Engineer: The target is the acyl-coenzyme A thioesterase THEM4 from Mycobacteroides: MTGQFEVLPELEGGPGVIHGGVMAAIFDELQGVLGIVTQLVAVTAHLEVDYRKPIPVGATVDLACAVEGRVGRKLYTTASARIGDQLVASSQGIFVIIDPDAHYGEGAARTLGISP

The starting nanobody, numbered sequentially along its chain, is: DVQLVESGGGLVQPGGSLRLSCAASESISSDDILAWYRQGPGEQRELVAVIFIFNTTLYADSVKGRFTISRDNAKNMVYLLMSNLRPEDTAVYYCNRLGGDPWGQGTQVTVSS

Structure prediction before any mutation:
């Protein structure tokens, strides 16, 4: 999957650059959605973020994410952030597949749009 | 539950464009994750586009560069601008919050020559 966001001024962390925590939150959401794409409900167990270059306020950041593999109930994911062709940040995630009804309660699978 | 109502579907020629609309029955938060799904004849419902916090967008590879999701929180609206439409884009299109229930009726998009 591919997408983007703009670095608005309210996302500033250090002077003129994105807050590292905001970038991490975006990576978590991107990789978490990959469970829905595969008809699975998964929760974050592990998230790594490599901050490679400053991401300035006002930039348009191009995003990509993919499932790299599955081992049992673990989904292994990656994500990248680019400005133009330049890699500015990257992430790796481990998401644990859950039964939404057992985890959140009865009816949760239907609520999350997962087909039986 | 927030009720989401899809509209704007129709019959269109290959290469054509449509804008789908999704009206929410109550205020949608900037923190809500909103998505468009589609279901073709005899197919599973698939995720097409997502809009996250900070207007972060994400698209399925099959629609990359052709579809644009957007939101207008002041109007409680979500949109899907579809361009360069292909016959394989023929489906019922649904809007929902991630974790939302129930599903709406959807809006039919038919791409045919």
């Amino acid at each position: 999957m591919t997408g983007q966001f703009e670095v608005l001024p309210e996302l500033e962390g250090g002077p003129g650059v994105i807050h590292g925590g905001v970038m991490a939150a975006i990576f978590d959401e991107l990789q978490g959605v990959l469970g829905i794409v595969t008809q699975l409900v998964a929760v974050t167990a592990h998230l790594e973020v490599d901050y490679r270059k400053p991401i300035p306020v006002g930039a348009t950041v191009d995003l990509a994410c993919a499932v790299e593999g599955r081992v049992g109930r673990k989904l292994y994911t990656t994500a990248s952030a680019r400005i133009g062709d330049q890699l500015v940040a990257s992430s790796q995630g481990i998401f644990v597949i859950i039964d939404p009804d057992a985890h959140y309660g009865e009816g949760a699978a239907r609520t999350l749009g997962i087909s039986p | 539950d927030v009720q989401l109502v899809e509209s704007g579907g129709g019959l269109v020629q290959p290469g054509g464009s449509l804008r789908l609309s999704c009206a929410a029955s109550e205020s949608i938060s900037s923190d809500d994750i909103l998505a468009w799904y589609r279901q073709g004849p005899g197919e599973q419902r698939e995720l097409v586009a997502v809009i996250f916090i900070f207007n972060t967008t994400l698209y399925a590879d099959s629609v990359k560069g052709r579809f644009t999701i957007s939101r207008d929180n002041a109007k409680n609206m979500v949109y899907l601008l579809m361009s360069n439409l292909r016959p394989e884009d023929t489906a019922v299109y649904y809007c929902n919050r991630l974790g939302g229930d129930p599903w709406g009726q959807g809006t039919q998009v038919t791409v045919s020559s």

Analyst: Every verdict on binding comes from a predicted score for the interface, so outcomes, like the structures, are computed and not measured.

Engineer: The first trial changes the binder's T to S at position 57, in CDR2, and G to V at position 100, in CDR3. T57 hydrogen bonds to the backbone of target Q4, and G100 to that of target T111. What happens?

Analyst: It is level with the start by the score, so neither replacement is kept. S57 preserves the bonds to Q4, while V100 only grazes T111. Binder F52 and I53 also shift their contacts, with no net benefit.

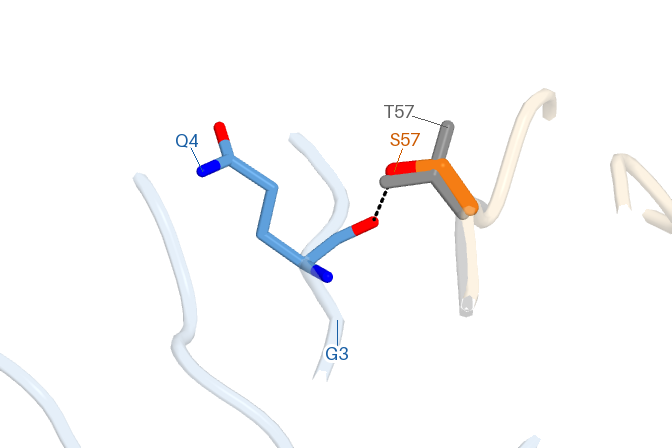
T to S at position 57, with the old side chain gray, the new one orange, and target G3 and Q4 blue. Only one of the repeated predictions is pictured each time, with dashes for its possible hydrogen bonds; the text follows the consensus of the predictions, so the two can differ.

Engineer: What about L to F at position 58? This CDR2 leucine rests against target M1, T2, L30 and C65.

Analyst: That is far inferior by the score, and the binder can no longer be placed reliably on the target. The site probably has too little room for an aromatic ring.

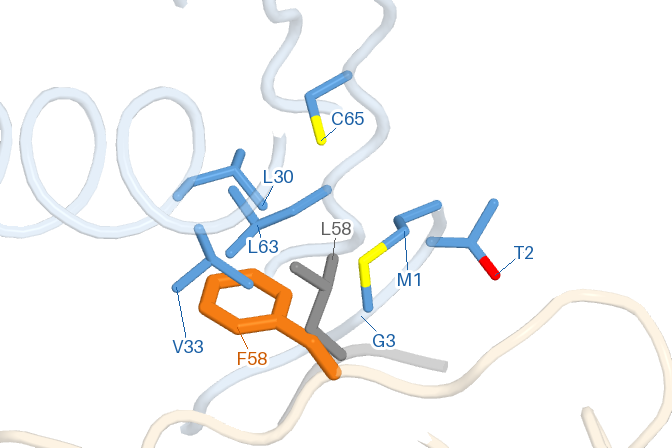
L to F at position 58, among target M1, T2, L30 and C65.

Engineer: Next come I to H at position 33, T to R at position 56, L to Q at position 58 and Y to I at position 59. I33, in CDR1, grazes target E29, T56 meets target F5, L58 sits as before, and Y59 pairs its backbone with target T2.

Analyst: By the score, this is far inferior to the start, with no dependable bound structure. A polar glutamine in the leucine's greasy site is a plausible cause, but the replacements cannot be separated.

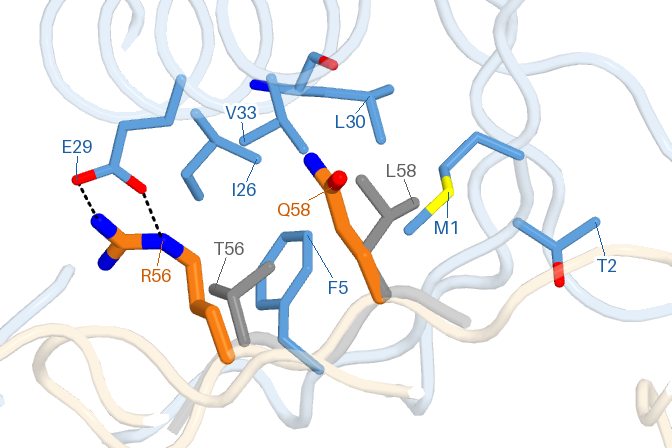
L to Q at position 58 and T to R at position 56, near target M1, F5, I26 and L30.

Engineer: In CDR3, how do L to W at position 98 and G to Y at position 100 fare? L98 lies against target I36, and G100 has its backbone bond to target T111.

Analyst: The score is essentially unchanged, and the start remains the running best. W98 reaches target V33 as well as I36, and Y100 keeps the backbone bond. This region seems to accept bulk without rewarding it.

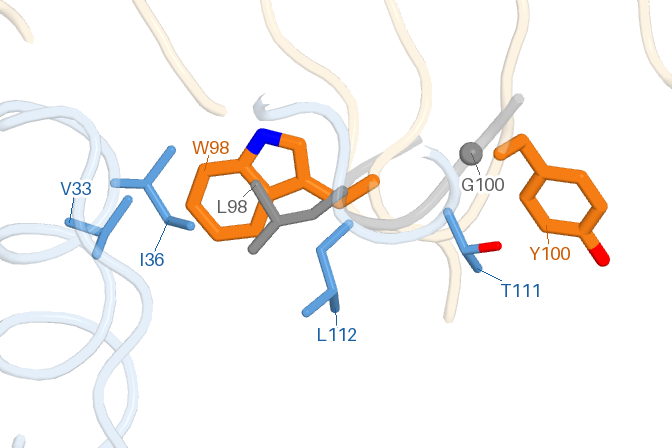
L to W at position 98 and G to Y at position 100, with target V33, I36, T111 and L112.

Engineer: And T to V at position 56, where the threonine leans on target F5?

Analyst: This one is superior by the score and becomes the running best. V56 touches both F5 and I26 of the target. Valine has nearly threonine's shape, with a methyl in place of the hydroxyl, which likely suits these nonpolar neighbors better.

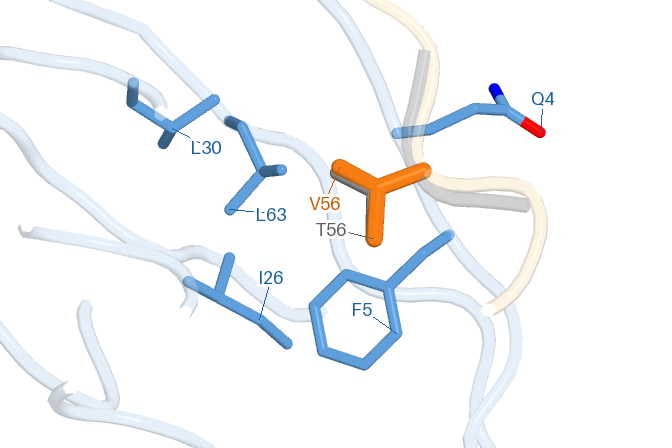
T to V at position 56, beside target F5, I26 and L30.

Engineer: With V56 in place, what does F to L at position 52 do? That CDR2 ring contacts target E29 and V33.

Analyst: It ties with the running best by the score and is set aside. L52 keeps both contacts and adds target L30, while binder I53 gains a backbone hydrogen bond to E29. The ring appears dispensable, though the added contacts bring no clear gain.

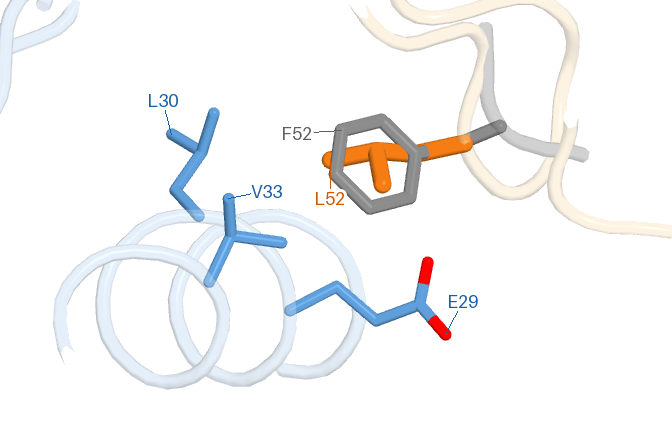
F to L at position 52, facing target E29, L30 and V33.

Engineer: Take L to I at position 58, where the leucine meets target M1, T2, L30 and C65.

Analyst: The result is far inferior by the score. I58 holds on to M1 and L30 but loses T2 and C65. Isoleucine is the same size and similarly greasy but branches nearer the backbone, so the site seems to select for shape.

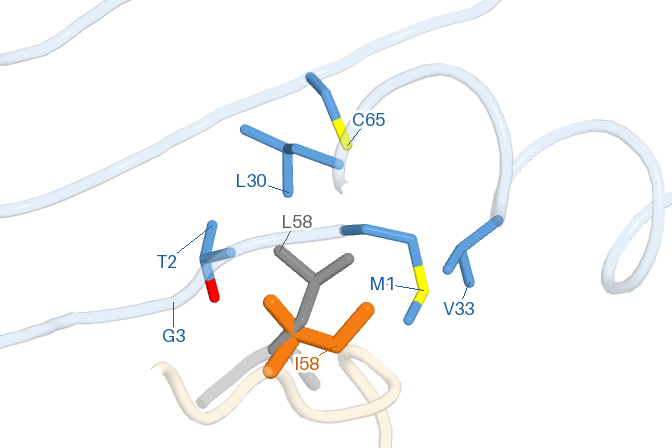
L to I at position 58, with target M1, T2, L30 and C65.

Engineer: What of I to R at position 33, where the isoleucine only brushes target E29?

Analyst: By the score it makes no real difference, and I33 stays. R33 forms a salt bridge with E29, while binder F52 loses touch with that glutamate. This trade, or the cost of stripping water from the charges, may cancel the gain.

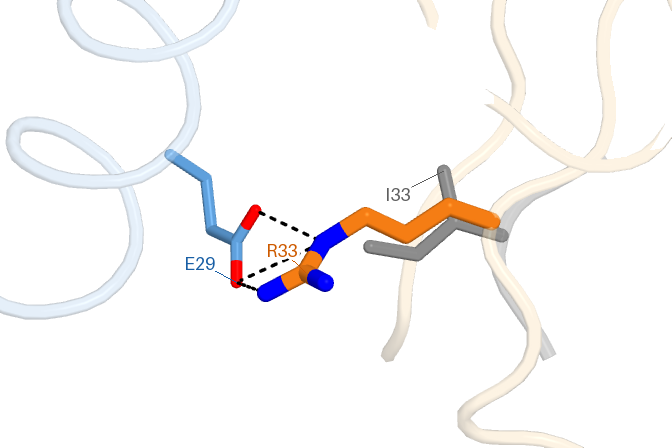
I to R at position 33, opposite target E29.

Engineer: How about F to L at position 54, in CDR2? The phenylalanine lies against target L11 and V22.

Analyst: Leucine is inferior there by the score. It still touches L11 but no longer V22, which suggests that the larger ring is needed to span this hydrophobic patch.

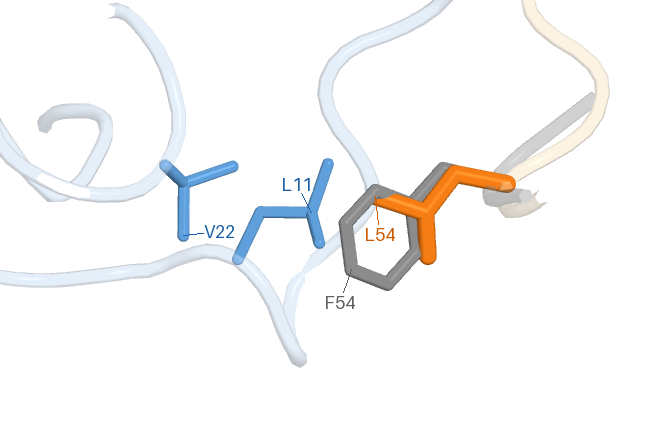
F to L at position 54, near target L11 and V22.

Engineer: Now F to L at position 52 comes with T to V at position 57. F52 contacts target E29 and V33, and T57 bonds to target Q4 through both backbone and hydroxyl.

Analyst: The pair scores on a par with the running best and is not adopted. L52 again adds target L30. V57 keeps the backbone bond and rests against Q4, so the hydroxyl looks optional. Binder L58 loses target M1 and C65, possibly offsetting any gain.

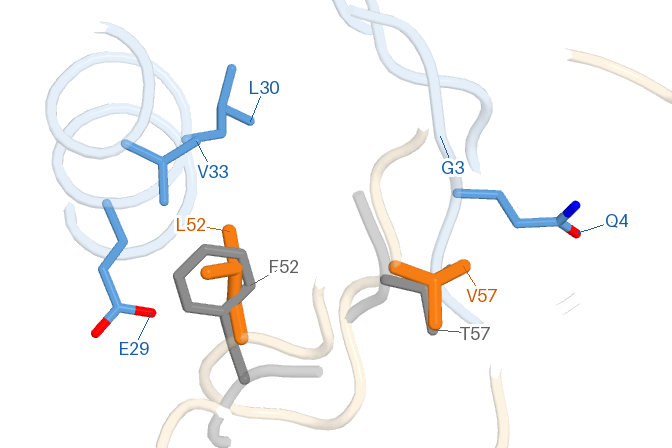
F to L at position 52 and T to V at position 57, with target Q4, E29, L30 and V33.

Engineer: Another trial combines F to E at position 52, F to D at position 54, Y to N at position 59 and L to K at position 98. On the target, F52 meets E29 and V33, F54 meets L11 and V22, Y59 bonds to T2, and L98 touches V33 and I36.

Analyst: It is far inferior by the score, and no trustworthy arrangement of the complex emerges. Charges on nonpolar patches are probably costly, and binder E52 may repel target E29, though no single replacement can be blamed.

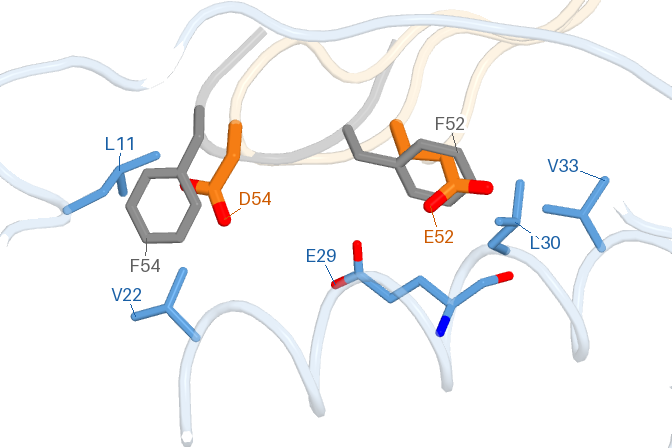
F to E at position 52 and F to D at position 54, near target L11, V22, E29 and V33.

Engineer: What about L to W at position 58 together with L to W at position 98? L58 sits among target M1, T2, L30 and C65, and L98 against target V33 and I36.

Analyst: The score puts it far below the running best, and the binder's placement is uncertain. Since W98 is tolerated in an earlier trial, crowding by W58 is the likelier cause.

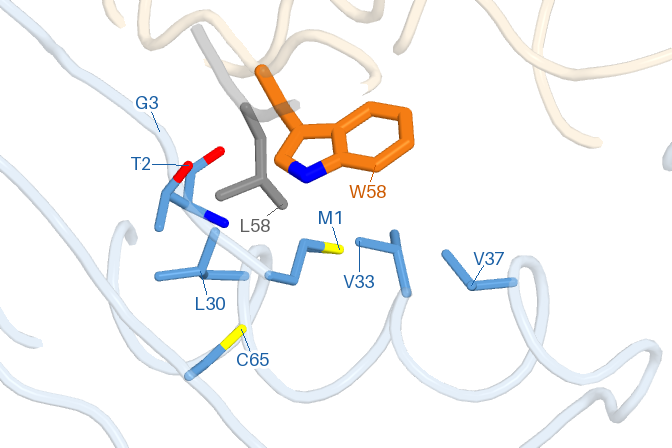
L to W at position 58, among target M1, T2, L30, V33 and C65.

Engineer: Consider I to R at position 33, T to V at position 57, G to L at position 99 and D to T at position 101. I33 brushes target E29 and T57 bonds to target Q4. In CDR3, G99 skims target T111 and L112, and D101 now forms a salt bridge with target R110.

Analyst: This set is superior by the score, and all four carry forward. On the target, R33 makes a salt bridge with E29, V57 rests on Q4 with its backbone bond intact, L99 reaches I36 and L112, and T101 touches T111 in place of R110. R33 and V57 each appear in earlier ties, so the new hydrophobic contact at 99 is an appealing explanation, but it is not isolated.

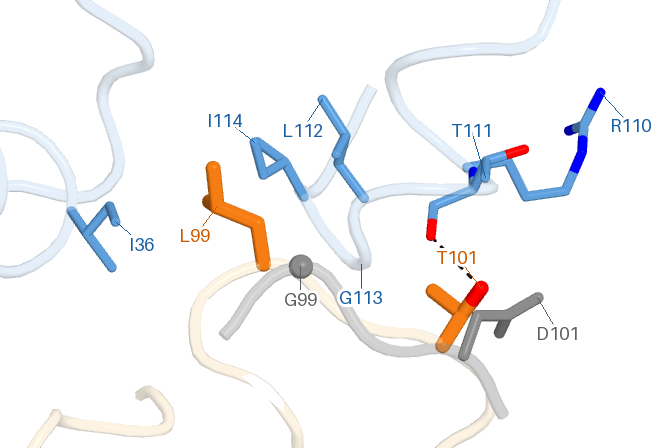
G to L at position 99 and D to T at position 101, with target I36, R110, T111 and L112.

Engineer: From there, what follows L to Q at position 98 and L to T at position 99? L98 contacts target V33 and I36, and L99 target I36 and L112.

Analyst: The design is inferior by the score, so both leucines stay. Q98 gains a backbone bond to target G113 but leaves V33 and I36, and T99 only skims target T111 to G113. The new bond apparently cannot repay the lost nonpolar contact.

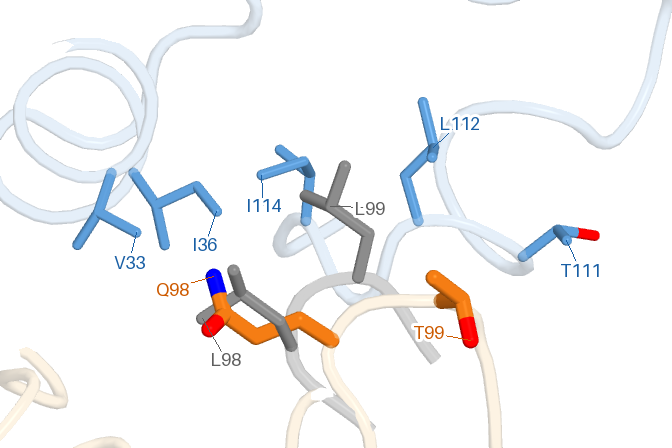
L to Q at position 98 and L to T at position 99, near target V33, I36 and L112.

Engineer: Next are F to I at position 54, L to T at position 58, Y to I at position 59 and L to V at position 98. On the target, F54 covers L11 and V22, L58 meets M1, T2, L30 and C65, Y59 bonds to T2, and L98 touches V33 and I36.

Analyst: Together they are far inferior by the score. I54 retains only L11, T58 only M1 and V98 only I36, while I59 keeps the backbone bond. The smaller side chains probably leave several patches underfilled.

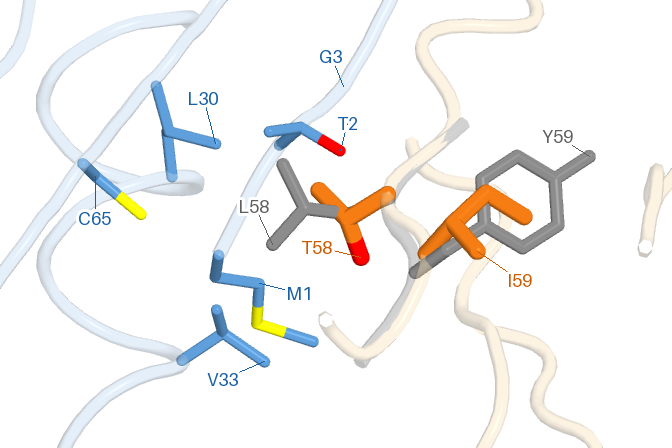
L to T at position 58 and Y to I at position 59, beside target M1, T2, L30 and C65.

Engineer: And F to Y at position 52, L to N at position 58, Y to T at position 59 and G to I at position 100? F52 touches target E29 and V33, L58 and Y59 sit as just described, and G100 now grazes target T111 and L112.

Analyst: By the score this too is far inferior, without a reliable structure to inspect. Losing L58 is the leading suspect, given its single replacements, although the others may contribute.

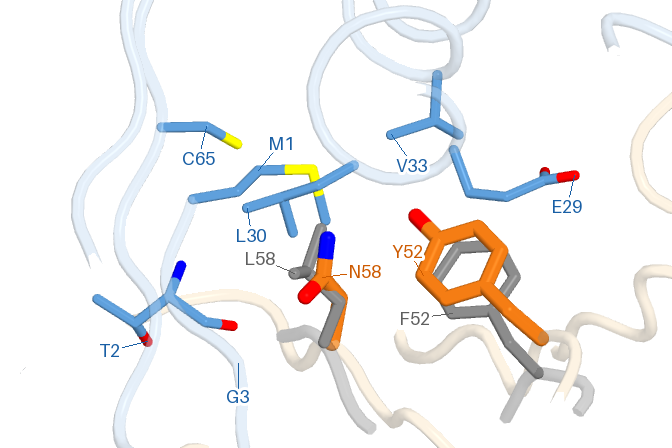
L to N at position 58 and F to Y at position 52, with target M1, T2, E29, L30 and V33.

Engineer: How do F to L at position 52 and L to Y at position 99 fare? F52 lies on target E29 and V33, and L99 on target I36 and L112.

Analyst: They are superior by the score and join the running best. Both positions keep those contacts, and Y99 adds target I114 and a backbone hydrogen bond with target G113. Binder I53 also gains a backbone bond to E29. Because L52 alone gives a tie earlier, Y99 probably matters more, though the two may cooperate.

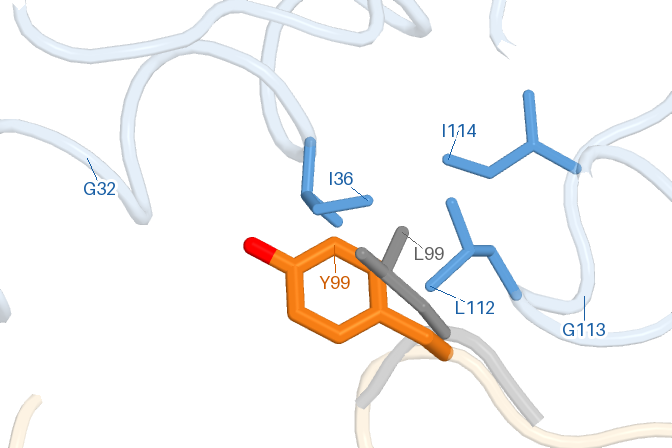
L to Y at position 99, among target I36, L112, G113 and I114.

Engineer: Then come L to M at position 52, F to Y at position 54, V to T at position 56 and Y to G at position 99. L52 and Y99 have the contacts just given, F54 touches target L11, V22 and I26, and V56 target F5 and I26.

Analyst: That combination is inferior by the score. M52 and Y54 preserve their predecessors' contacts, but T56 loses I26 and G99 scarcely reaches the target. The returns to threonine and glycine are the likely cost, in line with the earlier trials.

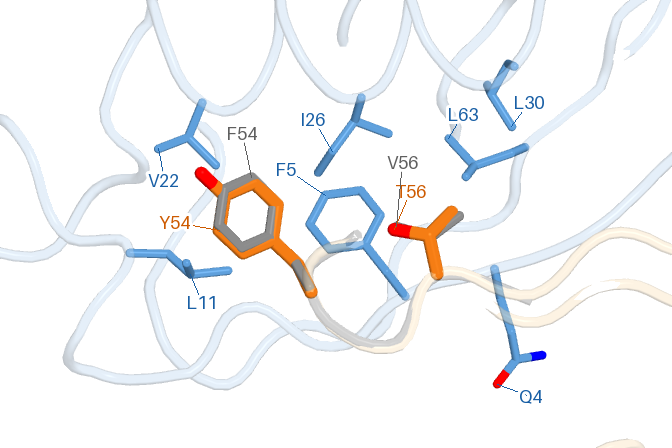
F to Y at position 54 and V to T at position 56, near target F5, L11, V22 and I26.

Engineer: What about L to K at position 52, where the leucine contacts target E29 and V33?

Analyst: Lysine is far inferior by the score. It forms a salt bridge with E29 but leaves V33. Binder I53 loses target A25 and its bond to E29, and binder L58 loses target T2. A charge here probably disturbs the surrounding fit, especially with binder R33 already paired with E29.

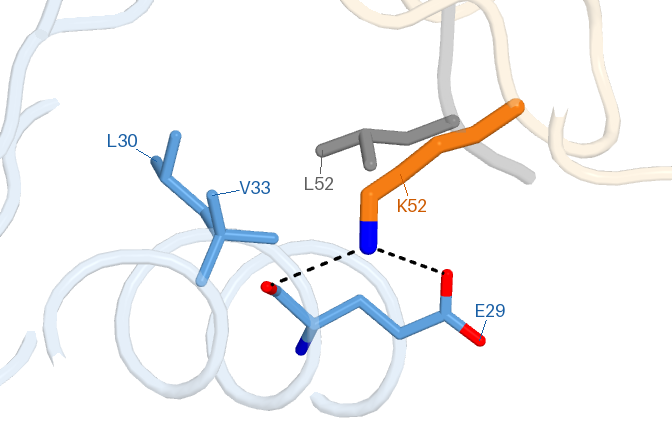
L to K at position 52, facing target E29, L30 and V33.

Engineer: Which design is best overall?

Analyst: The one carrying R33, L52, V56, V57, Y99 and T101. It is far superior to the start by the score, and its interface is predicted with confidence: DVQLVESGGGLVQPGGSLRLSCAASESISSDDRLAWYRQGPGEQRELVAVILIFNVVLYADSVKGRFTISRDNAKNMVYLLMSNLRPEDTAVYYCNRLYGTPWGQGTQVTVSS

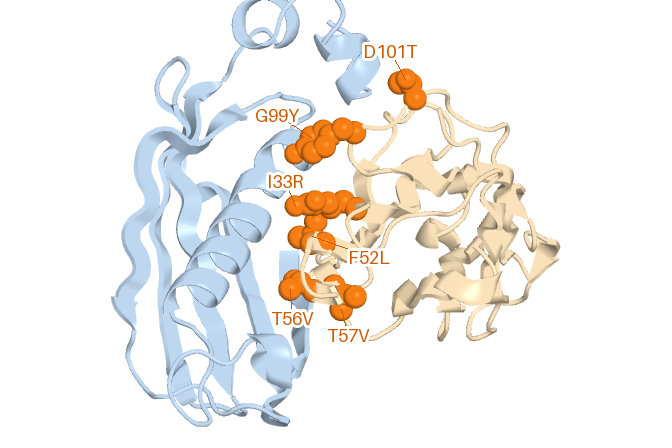
The whole final complex, with the target pale blue, the binder pale orange and side chains that differ from the start as orange spheres.

Engineer: So what does this target want from a binder?

Analyst: The predictions favor a largely hydrophobic CDR2 whose backbone at positions 57 and 59 pairs with target Q4 and T2. Leucine at 58, against target T2 and L30, looks the strictest preference, since every trial replacing it is far inferior by the score. They also favor an aromatic ring at 54 across target L11 and V22, valine at 56 against target F5 and I26, and leucine or phenylalanine at 52 beside target V33.

In CDR3, they favor a nonpolar residue at 98 on target I36 and a large one, such as tyrosine, at 99 reaching target L112 and I114. The side chains at binder positions 57 and 100 seem more forgiving. For predicted binding, avoid reshaping position 58, shrinking the hydrophobic contacts or putting charges among them. A salt bridge to target E29 is tolerated from position 33, but is no gain on its own.